Shaping a minibinder against a Rhodococcus STAS domain

Our target is a STAS domain-containing protein from Rhodococcus, and the sequence may represent just one domain of it.

Target sequence: MACSGTEFGTTYKPRVTLAAVGSAPTRCASAEFTSERLGSGVMLVGVRGEIDLFSAPGFRDYVCTRISPEGQFILDMSKVDFIGIAGLSVLDTVHATNVRDGRTWAMICGRPVYRLLRAAGQESSYPCFASVDSALGAWHGRTA

We start from a helical minibinder of 68 residues: MSLEELVESLEDAIQEALDKGIESLEELRAYLKKAKEENPEFAELIEYFQETLDRYIRKMKERERARQ

The site on the target combines helical surface, including I85, A86 and the stretch from R115 to A120, with loops bearing E50, D52, L53, F54 and F82. Our starting design has no reliable docked position. Every structure and outcome here is a computer prediction, untested by experiment. Each candidate is made from the current lead, the best design so far, and compared with it.

We begin with L3→A, in the binder's first helix, and predicted affinity falls. Neither version settles convincingly on the target, so there are no contacts to explain the difference. We keep the starting design.

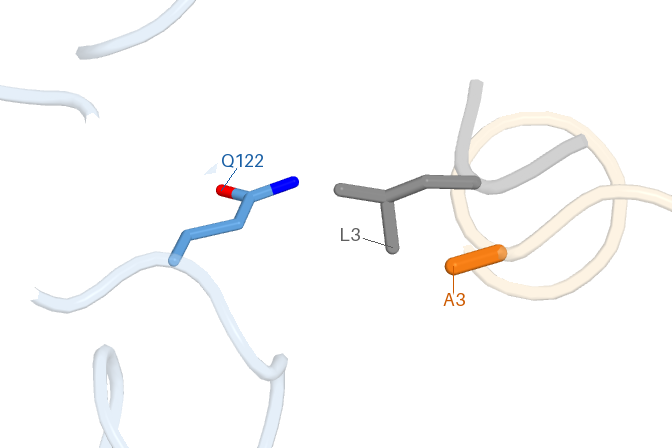
L3→A near the target's Q122, with the old side chain in gray, the new one in orange and target residues in blue. In every panel, a dashed line is a polar contact in that particular model; the text counts only contacts that most of the models share.

Next is E11→L, in the same helix. Predicted affinity rises sharply. The binder now adopts a definite position, with its new leucine against the target's I85 and A86. Glutamate is costly to bury against nonpolar side chains, while leucine gains from leaving water, which probably explains why this face can now dock. This candidate becomes the current lead.

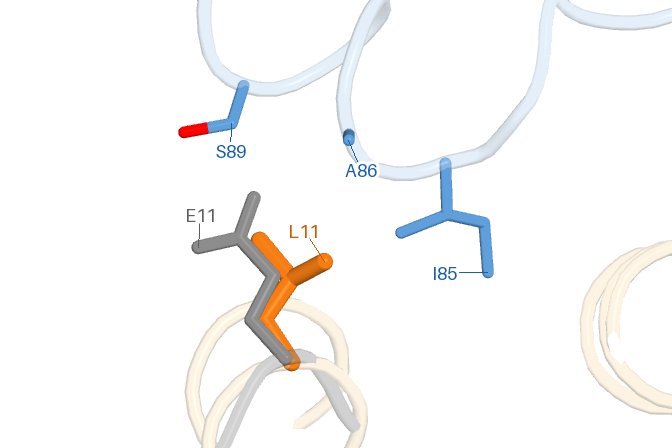
E11→L with the target's I85, A86 and S89.

What about L11→F? Predicted affinity falls. The phenylalanine still touches the target's I85, but meets S89 in place of A86. Further away, the binder's L45 and Y48 lose their hydrogen bonds to the target backbone, although some new packing appears. The ring seems too bulky for this spot, nudging the whole interface. Leucine stays.

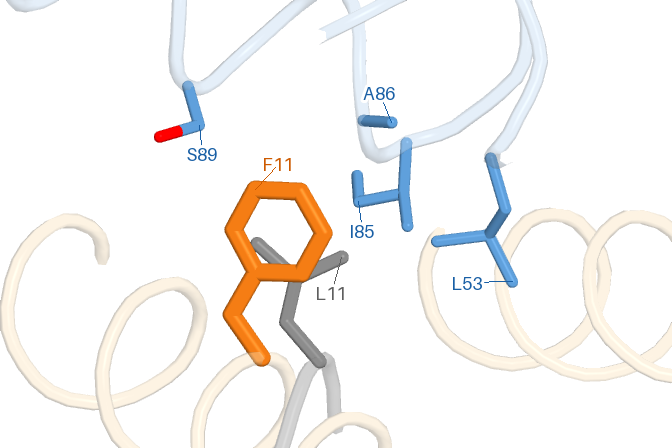
L11→F with the target's L53, I85, A86 and S89.

In the binder's third helix, Y48→R brings a steep fall in predicted affinity. The tyrosine lies against the target's R115, L116 and A119 and hydrogen-bonds to the backbone of I83. With arginine, the binder no longer finds a dependable position at all. Losing the flat ring and its hydroxyl is a likely cause, and a positive charge near the target's R115 may add to the cost.

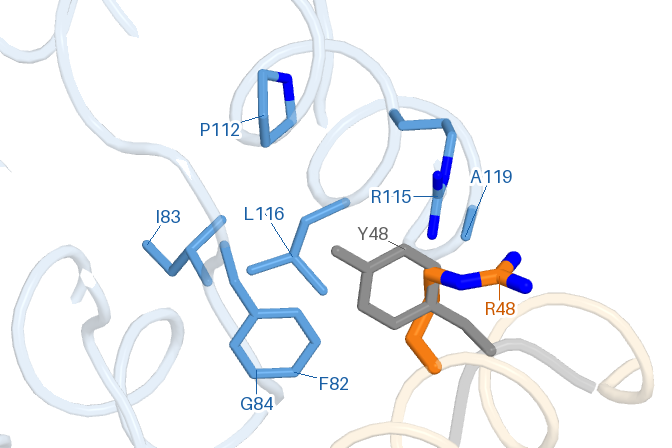
Y48→R with target residues including I83, R115, L116 and A119.

Two turns along, we try R55→H, and predicted affinity rises. The arginine forms a salt bridge with the target's E50 and rests on F82. Histidine packs against both and also reaches D52, with which it makes a hydrogen bond. Meanwhile the binder's R58 picks up a salt bridge to E50. A compact polar ring apparently suits this meeting of acidic and aromatic residues, and we carry it forward.

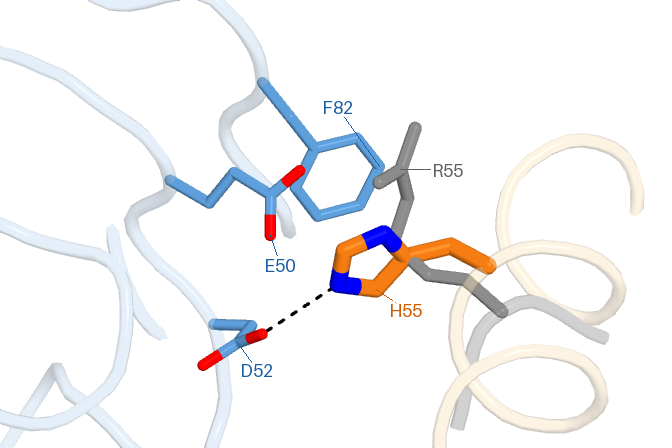
R55→H with the target's E50, D52 and F82.

With F49→A, also in the third helix, predicted affinity goes up. Both side chains touch the target's I85, so the contacts alone don't explain the gain. Perhaps the small, helix-favoring alanine lets the surfaces sit together more comfortably. The current lead now carries E11→L/F49→A/R55→H.

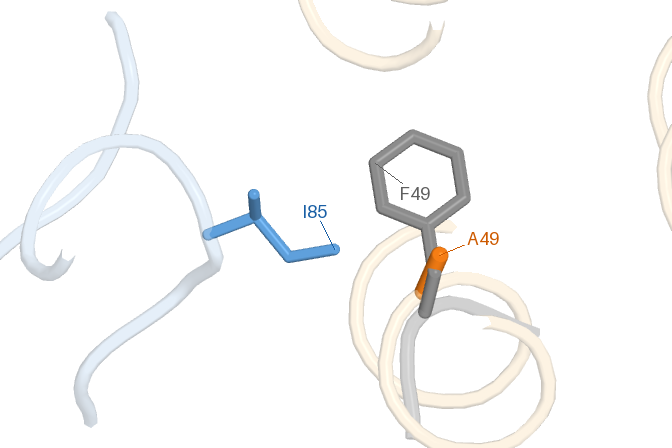
F49→A with the target's I85.

The substitution Y56→V causes a large fall in predicted affinity. This third-helix tyrosine spreads across the target's D52, L53 and F54 and hydrogen-bonds to the backbone of L53. Valine only grazes L53 and F54 and has no hydroxyl to offer. Contacts shift elsewhere too, with the binder's L3, V7 and I14 losing their previous partners. The tyrosine appears to secure the binder against this loop, so we retain it.

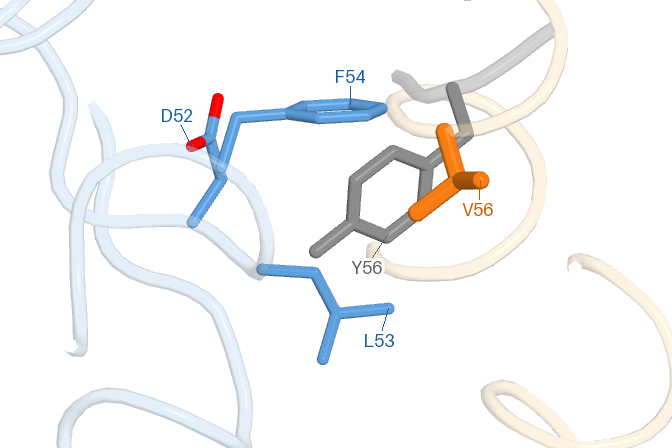
Y56→V with the target's D52, L53 and F54.

Earlier in that helix, E44→L leaves predicted affinity about the same. Glutamate and leucine each rest on the target's A119, and the more hydrophobic side chain finds no new partner. The current lead stands.

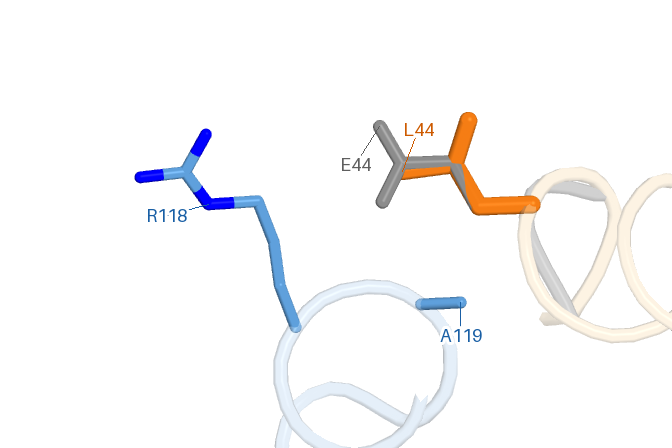
E44→L with the target's R118 and A119.

We return to position 48 with Y48→A. Predicted affinity falls a long way. The hydrogen bond to the target's I83 disappears, along with the packing on G84 and R115, and alanine merely brushes I85, L116 and A119. Since a small neutral residue fares badly just as arginine does, charge repulsion cannot be the whole story. The tyrosine itself seems to matter, though we cannot separate the contribution of its ring from that of its hydroxyl.

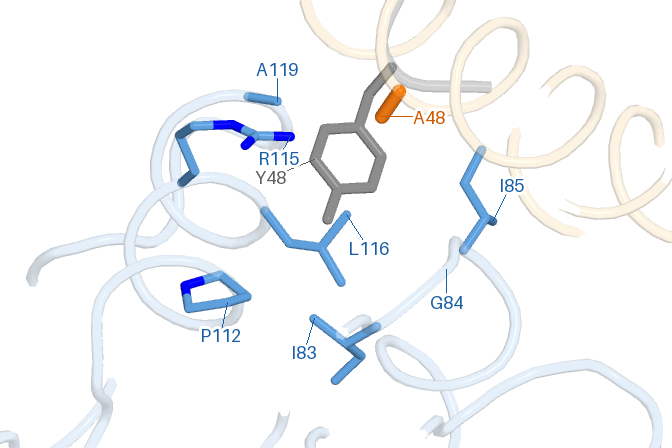
Y48→A with target residues including I83, G84, R115, L116 and A119.

L25→Y, in the binder's second helix, makes no appreciable difference to predicted affinity. Neither residue keeps in contact with the target. Elsewhere the binder's R63 meets the target's F54, while its V7 and L45 slip off I85, with no net benefit. We leave the leucine in place.

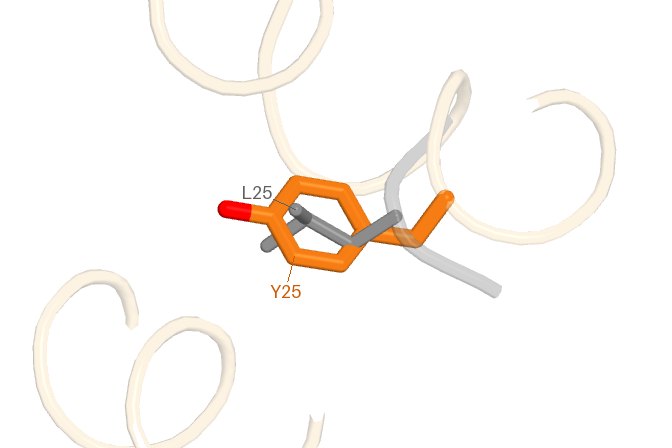
L25→Y, with no target residue near enough to be drawn.

Now take H55→E, for which predicted affinity falls heavily. Histidine's packing on the target's E50 and F82 and its hydrogen bond to D52 give way to a negative charge close to E50. Repulsion from this acidic loop probably compounds the loss of those contacts. Histidine remains.

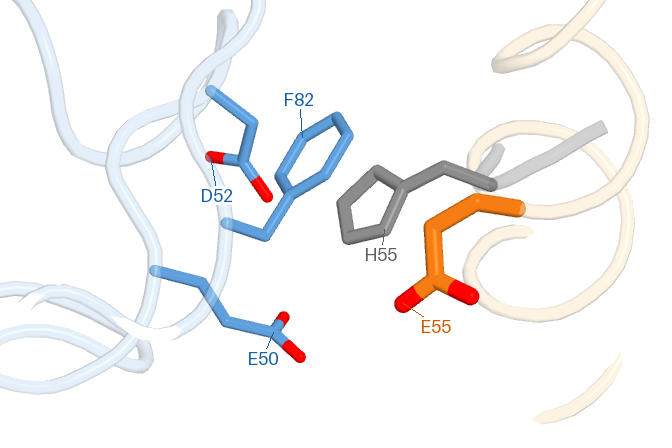
H55→E with the target's E50, D52 and F82.

Back in the first helix, L18→M holds predicted affinity roughly level. Leucine touches the target's L53 and F54, whereas methionine touches only F54, and the binder's V7 and L45 lose contact with I85. Either hydrophobic side chain seems adequate here, and the current lead is unchanged.

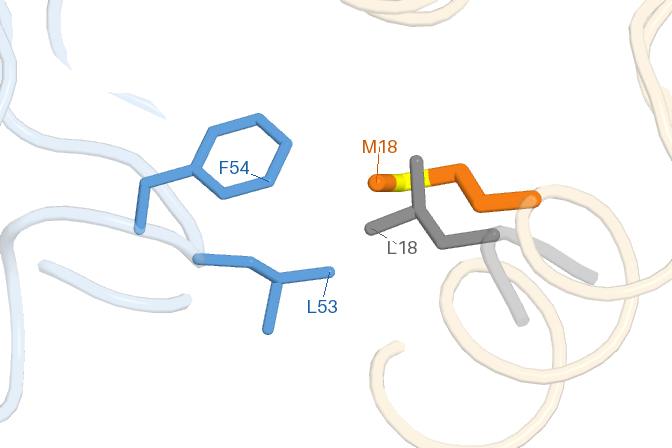
L18→M with the target's L53 and F54.

For L45→F, in the third helix, predicted affinity is essentially unchanged. Leucine sits against the target's I85, A119 and A120, with a backbone-to-backbone hydrogen bond to A119. Phenylalanine keeps that packing and reaches L88, but the hydrogen bond is no longer seen. The gains and losses may cancel, and we stay with leucine.

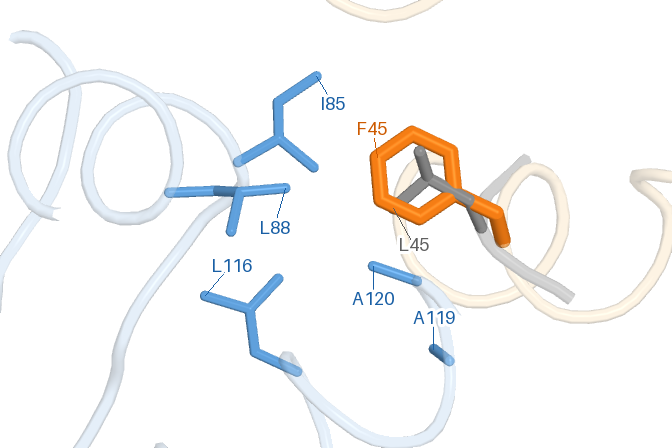
L45→F with the target's I85, L88, L116, A119 and A120.

Next door, E44→V gives about the same predicted affinity as the current lead. Valine touches the target's A119 just as glutamate does. The binder's V7 and L45 come away from I85 without evident cost, and the substitution is not adopted.

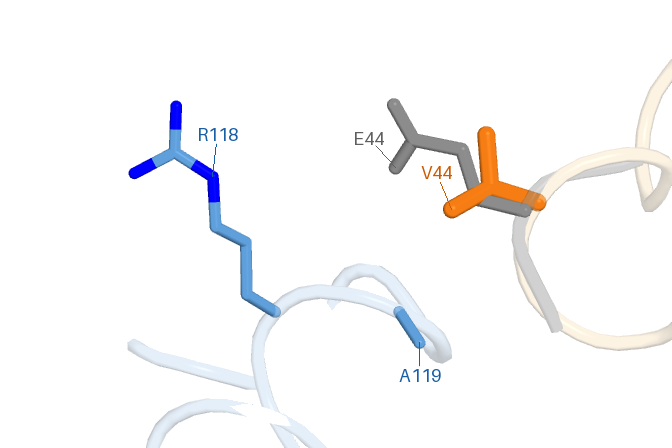
E44→V with the target's R118 and A119.

With H55→G, the fall in predicted affinity is large. Glycine makes no lasting contact with the target, and the binder's K59 loses its hydrogen bond to the target's S30. No negative charge is introduced this time, which suggests that histidine's own contacts are valuable. Glycine may also loosen the helix. We keep histidine.

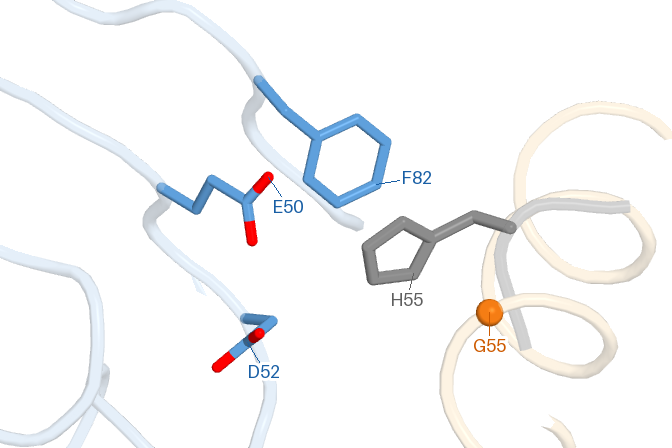
H55→G with the target's E50, D52 and F82.

Reversing a charge with E44→K leaves predicted affinity much where it was. Lysine, too, rests on the target's A119. Acidic, basic and hydrophobic residues all perform alike here, so this contact seems to depend little on side-chain chemistry.

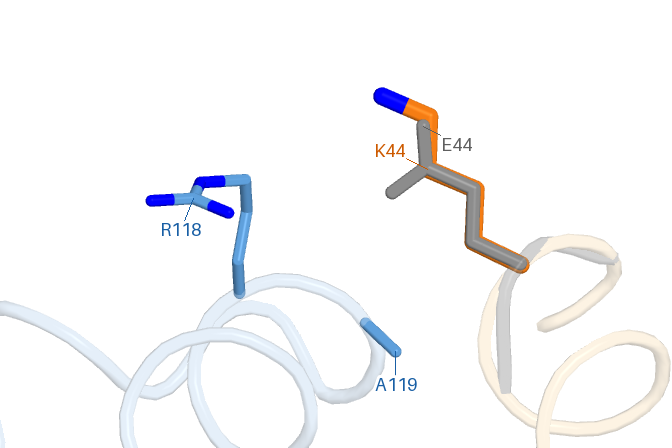
E44→K with the target's R118 and A119.

The best design overall is therefore E11→L/F49→A/R55→H. Its predicted affinity is far above that of the starting design, and its interface is modelled with confidence.

Final sequence: MSLEELVESLLDAIQEALDKGIESLEELRAYLKKAKEENPEFAELIEYAQETLDHYIRKMKERERARQ

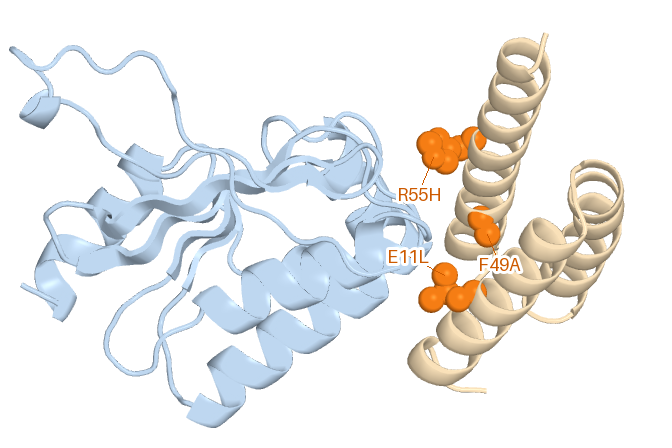
The final complex, with the target in pale blue, the binder in pale orange and the side chains that differ from the start as orange spheres.

So what does this target want? The predictions favor a binder whose first and third helices cover the hydrophobic patch around the target's I85. Leucine at binder position 11 does better than either glutamate or phenylalanine, and alanine at 49 does better than phenylalanine. The binder's Y48 and Y56 appear to be anchors, each laying a ring on the surface and making a hydrogen bond to the target backbone.

At the target's acidic loop, the predictions favor histidine at binder position 55, against E50, D52 and F82. The binder's R58 and K59 form salt bridges with that loop, and its E51 pairs with the target's R115, although none of these is tested by substitution. Binder positions 18 and 45 accept the other hydrophobic residues tried, while 25 and 44 show no preference among their variants. The changes to avoid, on these predictions, are an acid or a bulky ring at 11, an acid or glycine at 55, and the loss of either anchoring tyrosine.